# Editing an antibody Fv against an eL8/eL30-family protein

The starting design was an antibody Fv that sat with its heavy chain against the target, a ribosomal protein eL8/eL30/eS12/Gadd45 domain-containing protein from Lactobacillales. All structures and binding outcomes here were computed, not measured.

Target sequence: MVIDQTQKLMNLIGLAMRAGKIITGEELVLKALIAGKLKLVFIASDAGSATTKKLNDKTTYYHVPIHDQLSTEQLTKAIGRPRKIIGINDAGFAKGMVKLM

Starting design: VH: QVQLVESGGGVVRPGRSLRLSCAASGFDLDLFGTNWVRQAPGKGLEWVAYISPSGNTIYYRDSVKGRFTISRDDSKNTLYLQMNSLRTEDTAVYYCARLFSFYRRSGSFYRYPVVWGLGTTVTVSS VL: DIVMTQSPLSLSVTPGEPASISCRSSQSLVNSKGKDLLDWYLQKPGHSPQLLIYLASNRASGVPDRFSGSGSGTEYTLKISRVEAEDVGVYYCMQSLDTTLTFGQGTKLEIK

Residues are numbered sequentially along each chain, not by an antibody scheme. In CDR-H1, heavy D28 and D30 lay against target K95, with D30 forming a salt bridge. Heavy L31 rested on target helix residues A94, K95 and V98, and heavy F32 on target loop residues V64 and P65. Heavy P53 in CDR-H2 also met target V98. Target H63 touched heavy V2 in the framework and formed a hydrogen bond with heavy R98 in CDR-H3. This design was the first reference.

## 1. Heavy F100H and Y103L

The heavy F100H and Y103L design, set against the reference, was a stronger predicted binder. In CDR-H3, heavy Y103 had made no lasting contact, whereas leucine settled against target P65 and M101 and formed a main-chain hydrogen bond with target I66. Heavy position 100 only grazed target T60 with either side chain, and heavy F102 gained contact with target N56. Leucine probably suited the nonpolar patch, although neither edit was tested alone. This design became the reference.

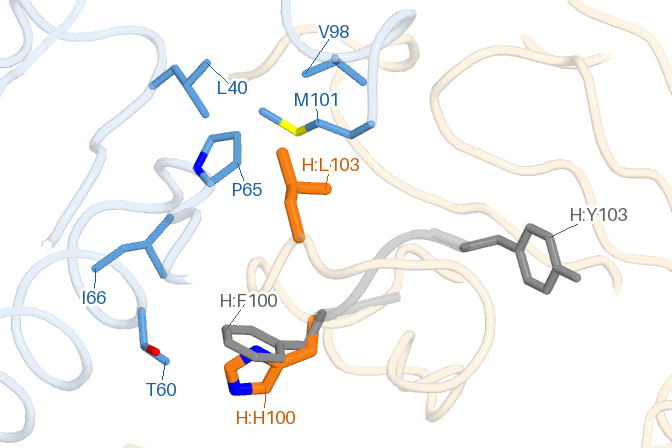
Heavy Y103L and F100H near target T60, P65, I66 and M101, with old side chains gray, new ones orange and target residues blue. These views use one predicted model apiece and draw its polar contacts as dashes; a bond that most other predictions lack is treated as absent in the text.

## 2. Heavy R98K, S101I and L103I

Heavy R98K, S101I and L103I made the Fv bind worse in the prediction. Lysine kept the hydrogen bond to target H63, but heavy positions 101 and 103 both lost their backbone bonds to target I66, and heavy R104 lost a salt bridge with target D68. Isoleucine branches close to the backbone and may have hindered the main-chain pairing.

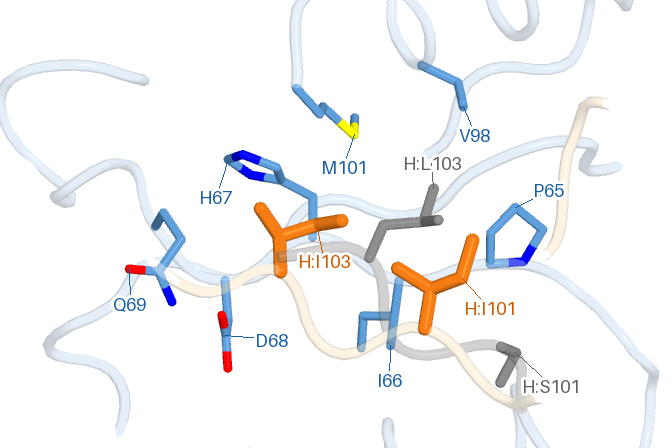
Heavy L103I and S101I beside target P65, I66, D68 and M101.

## 3. Heavy F102Q and R105G, light Y54D

Heavy F102Q and R105G, with light Y54D, raised the predicted affinity. Heavy F102 had leaned on target N56 and I66; glutamine kept the latter contact and added a hydrogen bond to target D68, which a phenyl ring cannot supply. Heavy G105 brushed target M101, where arginine had found no stable partner, and light framework position 54 made no lasting contact either way. The new bond was a plausible cause, but all three edits entered the new reference together.

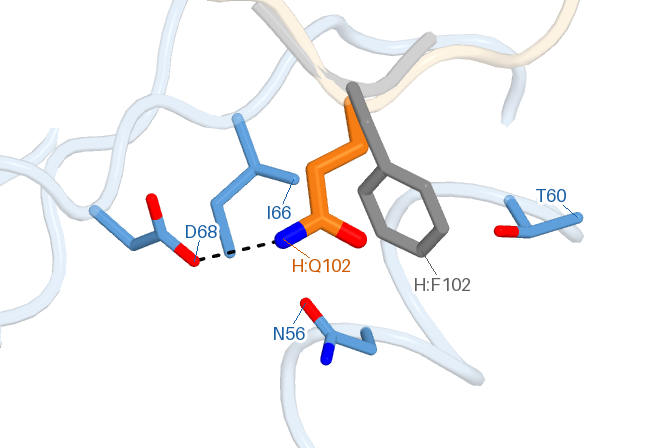
Heavy F102Q among target N56, T60, I66 and D68.

## 4. Heavy L31E and N56W

Carrying heavy L31E and N56W, the Fv was predicted to bind far more weakly than the reference. No reliable placement emerged, so the new contacts were unknown. Heavy N56 had only skimmed target K99, whereas heavy L31 had nestled against the target helix. A charge beside target A94 and V98 may have been costly, though the tryptophan could also have contributed.

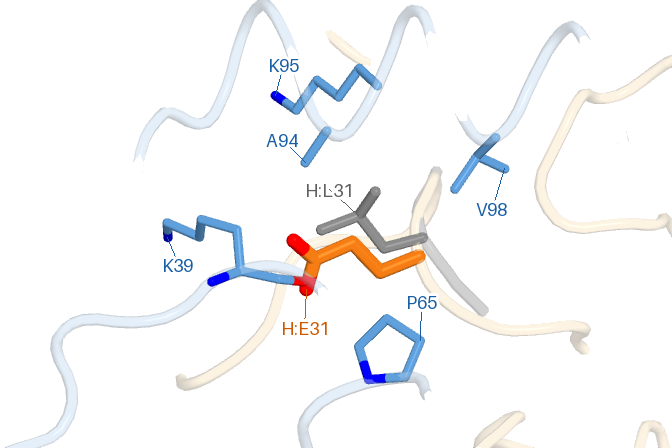
Heavy L31E, laid onto the reference pose, near target A94, K95 and V98.

## 5. Heavy R98S, S101A and G105Y

With heavy R98S, S101A and G105Y, the predicted affinity fell sharply. The hydrogen bonds to target H63 and I66 survived, and the tyrosine reached target T6 and Q69, hydrogen bonding to the former. However, heavy S54 came away from target K99 and heavy R104 from target Q69. These mixed changes did not explain so large a fall.

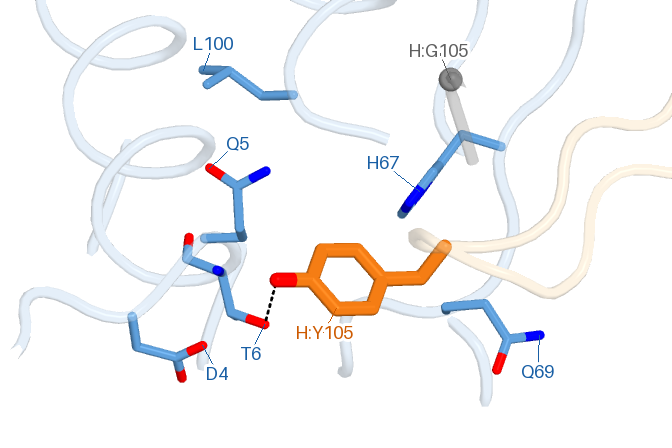
Heavy G105Y near target T6, H67 and Q69.

## 6. Heavy L31D and R104P

The heavy L31D and R104P design was a weaker predicted binder than the reference. Aspartate formed a salt bridge with target K95 and touched target P65, but gave up leucine's contacts with target A94 and V98. Proline lost arginine's contact with target Q69. New hydrogen bonds from heavy H100 and S101 to target T60 and T59 apparently did not repay the lost packing.

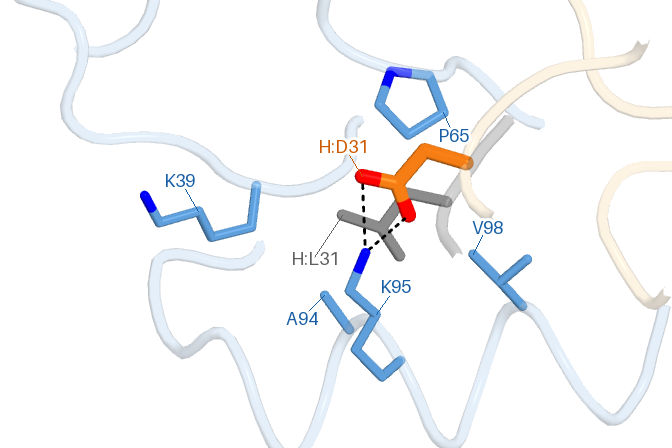
Heavy L31D beside target P65, A94, K95 and V98.

## 7. Heavy S54D and R98N

Heavy S54D and R98N made the modelled binding far worse. Aspartate stayed against target K99, as serine had, but asparagine lost the bond to target H63. The Fv shifted, breaking the bonds from heavy S101 to target I66 and from heavy Q102 to target D68. The long arginine may have helped hold CDR-H3 in register.

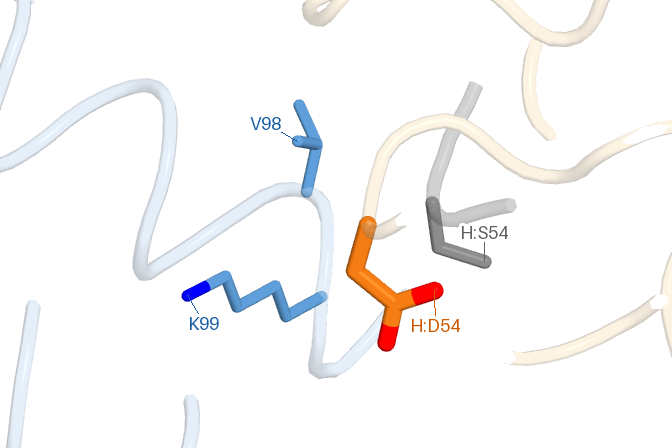
Heavy S54D next to target V98 and K99.

## 8. Heavy T34M and G105S

Heavy T34M and G105S left the predicted affinity about unchanged. Heavy position 34 in CDR-H1 had no persistent contact with either side chain, and heavy position 105 traded a faint touch on target M101 for one on target Q69. Both edits seemed peripheral, and neither was carried forward.

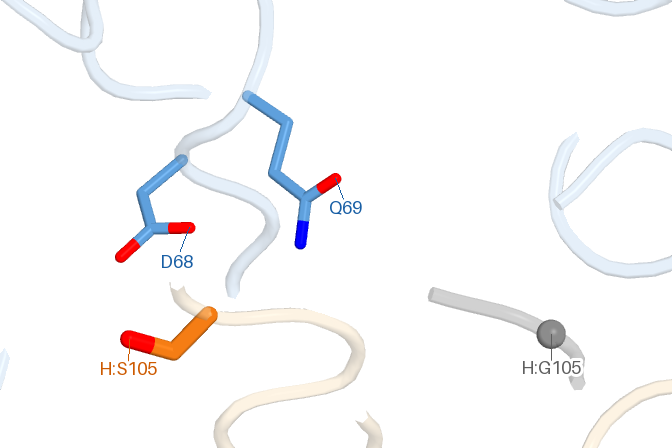
Heavy G105S near target D68 and Q69.

## 9. Heavy S101W, Q102N and R104H

The design with heavy S101W, Q102N and R104H was computed to bind far more weakly than the reference. Tryptophan spread over target P65, I66 and M101 but lacked serine's backbone bond to target I66. Asparagine preserved glutamine's contacts, while histidine only brushed target D68 and Q69. Added bulk was probably a poor exchange for main-chain pairing.

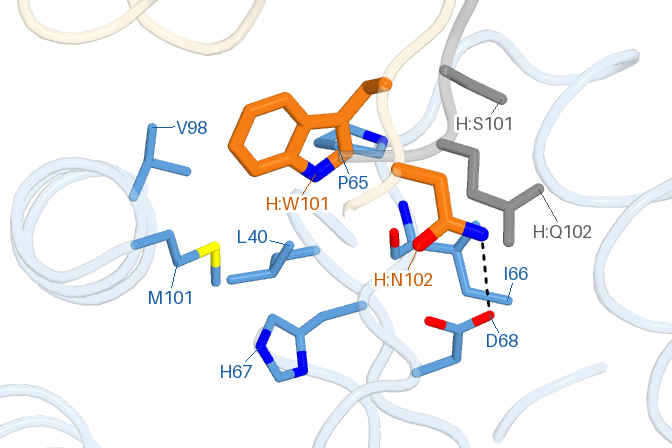
Heavy S101W and Q102N beside target P65, I66, D68 and M101.

## 10. Heavy D30E, P53L and S54A

With heavy D30E, P53L and S54A, the computed affinity fell steeply. Glutamate still touched target K95 but lost the salt bridge, despite carrying the same charge. Leucine kept proline's contact with target V98, and alanine lost serine's with target K99. A misplaced carboxylate or a less rigid CDR-H2 could each have contributed.

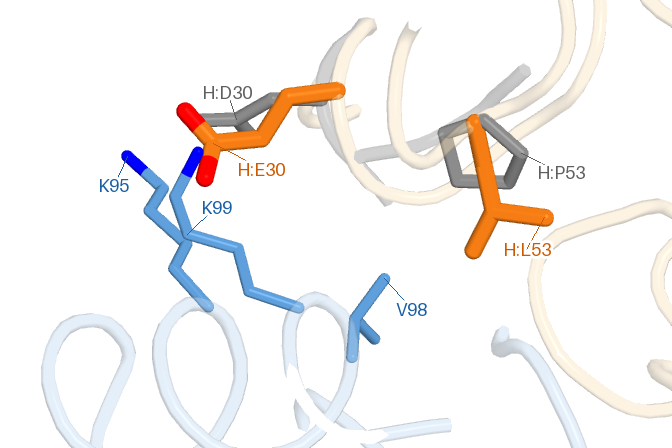
Heavy D30E and P53L near target K95, V98 and K99.

## 11. Heavy P53I and R98Y

The heavy P53I and R98Y design, set against the reference, was a far weaker predicted binder. Its position on the target was too uncertain to assign contacts. Proline had met target V98 and arginine had bonded to target H63, so two separate supports may have been disturbed at once.

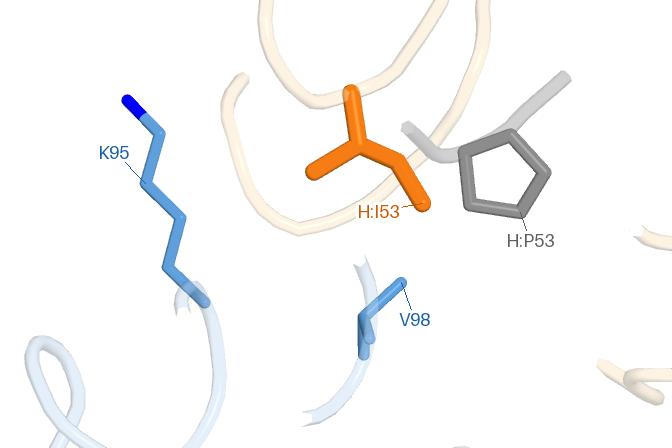
Heavy P53I with target K95 and V98.

## 12. Heavy L31D and Q102H

Heavy L31D and Q102H made the Fv bind far worse in the prediction. No dependable complex was obtained. As in design 6, aspartate replaced a leucine suited to the nonpolar surface of the target helix. Histidine may also have failed to reproduce glutamine's fit against target I66 and D68.

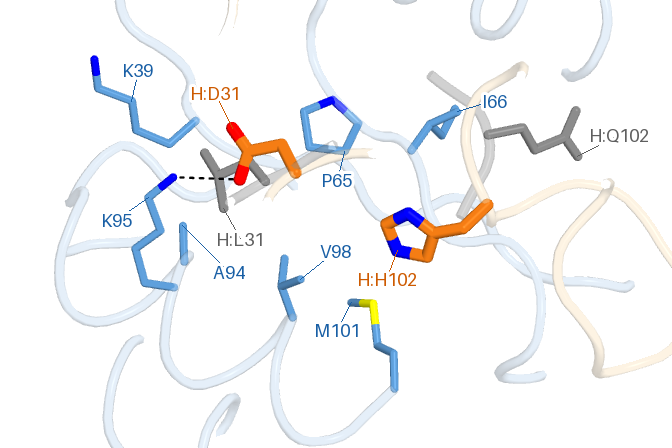
Heavy L31D and Q102H with target P65, I66, A94, K95 and V98.

## 13. Heavy S101H and F109Y

Heavy S101H and F109Y lowered the predicted affinity. Histidine kept the backbone bond to target I66, added hydrogen bonds to target T59 and T60, and pressed against target V64 and P65. Heavy position 109 remained unengaged. The contacts did not account for the decline, although burying a polar ring can carry a cost.

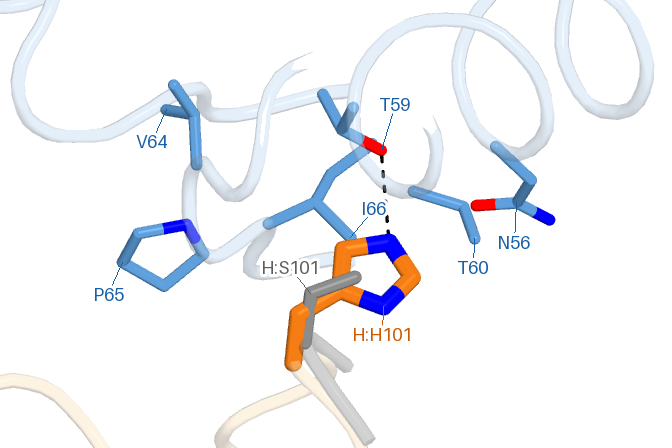
Heavy S101H among target T59, T60, V64, P65 and I66.

## 14. Heavy D28W, R98T and S101M

Bearing heavy D28W, R98T and S101M, the Fv was expected to bind far more weakly than the reference. It could not be placed with confidence. The replaced residues had supplied, respectively, a salt bridge to target K39, a hydrogen bond to target H63 and backbone pairing with target I66. Tryptophan could not form that salt bridge, but any of the edits might have mattered.

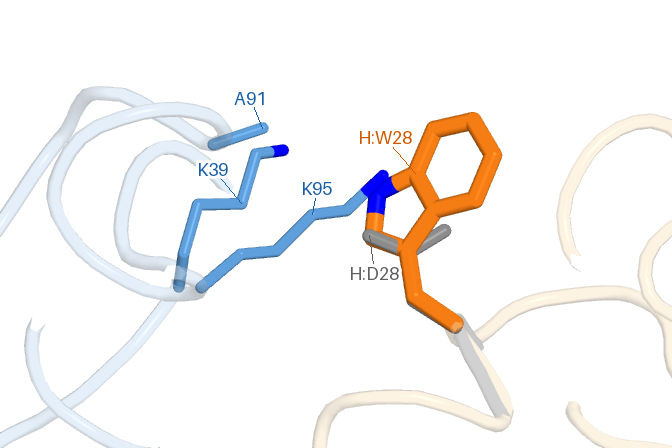
Heavy D28W near target K39, A91 and K95.

## 15. Heavy L31Q, R98Y and G105I

With heavy L31Q, R98Y and G105I, the predicted affinity fell greatly. Again the binding geometry was unresolved. Like every earlier design that replaced heavy L31 or R98, this one fell behind, suggesting that their fit against the target helix and target H63 was hard to reproduce.

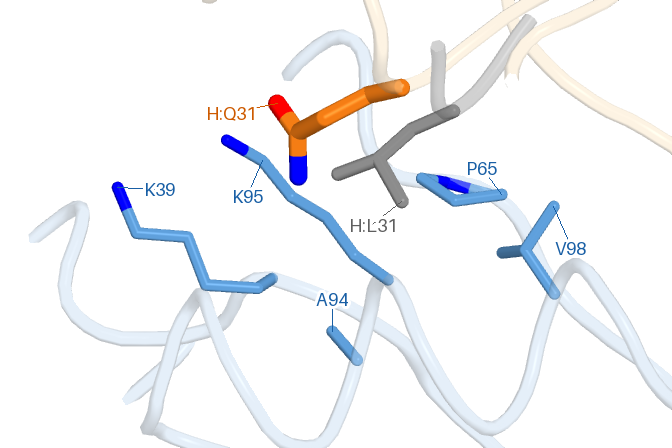
Heavy L31Q with target A94, K95 and V98.

## 16. Heavy R104W and F109K

The heavy R104W and F109K design was a far stronger predicted binder than the reference. Tryptophan lay against target Q69, as arginine had, and lysine lightly touched target D68, where phenylalanine had been unengaged. Heavy L103 gained packing against target I66 and a backbone hydrogen bond to target Q69. Heavy S54 exchanged packing for a backbone bond to target K99, while heavy Q102 lost its bond to target D68. The broad indole may have seated the loop better, and lysine may have complemented the nearby acid, but their effects were not separated. Both edits were kept.

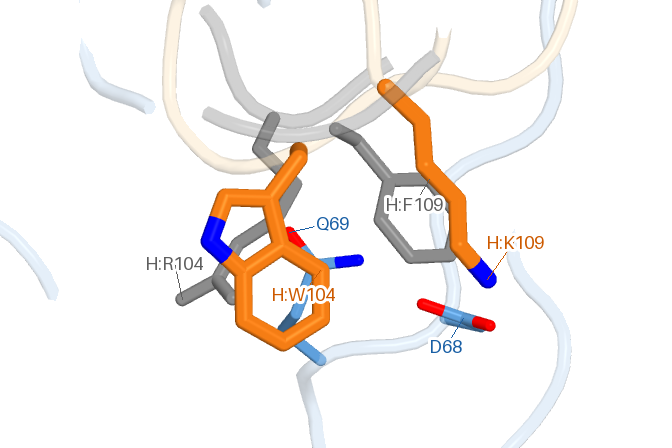
Heavy R104W and F109K beside target D68 and Q69.

## The final design

Design 16 was the best overall, with far better predicted binding than the start. It carried heavy F100H, F102Q, Y103L, R104W, R105G and F109K, together with light Y54D.

Final design: VH: QVQLVESGGGVVRPGRSLRLSCAASGFDLDLFGTNWVRQAPGKGLEWVAYISPSGNTIYYRDSVKGRFTISRDDSKNTLYLQMNSLRTEDTAVYYCARLHSQLWGSGSKYRYPVVWGLGTTVTVSS VL: DIVMTQSPLSLSVTPGEPASISCRSSQSLVNSKGKDLLDWYLQKPGHSPQLLIDLASNRASGVPDRFSGSGSGTEYTLKISRVEAEDVGVYYCMQSLDTTLTFGQGTKLEIK

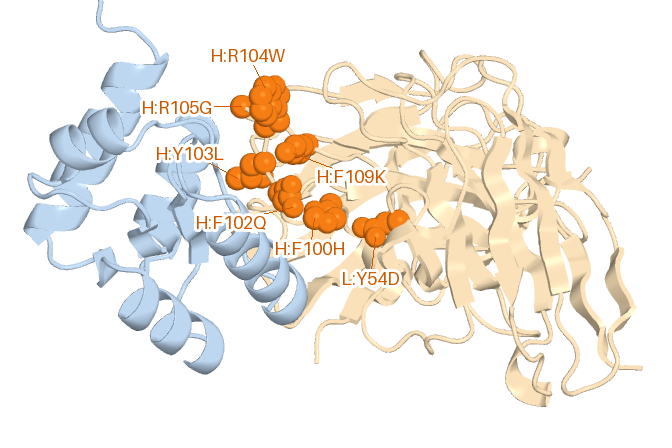
The final complex, with the target pale blue, the binder pale orange and side chains that differ from the start as orange spheres.

## What the target wanted

At the target helix, the predictions favored a nonpolar leucine at heavy 31 against target A94 and V98, with aspartates at heavy 28 and 30 for target K39 and K95. At the target loop, they favored heavy R98 bonded to target H63, alongside the aromatic heavy F32.

Along the target's I66 to Q69 stretch, they favored backbone pairing supported by a small serine at heavy 101, glutamine at 102, leucine at 103 and tryptophan at 104, with a small residue at heavy 105 and lysine at 109.

The predictions disfavored designs with polar residues at heavy 31, replacements of heavy R98 or P53, or bulk at heavy 101. Because edits always came in groups, these preferences remained inferences. Extra contacts alone did not ensure better predicted binding, and every design seen to lose backbone pairing with target I66 fared worse.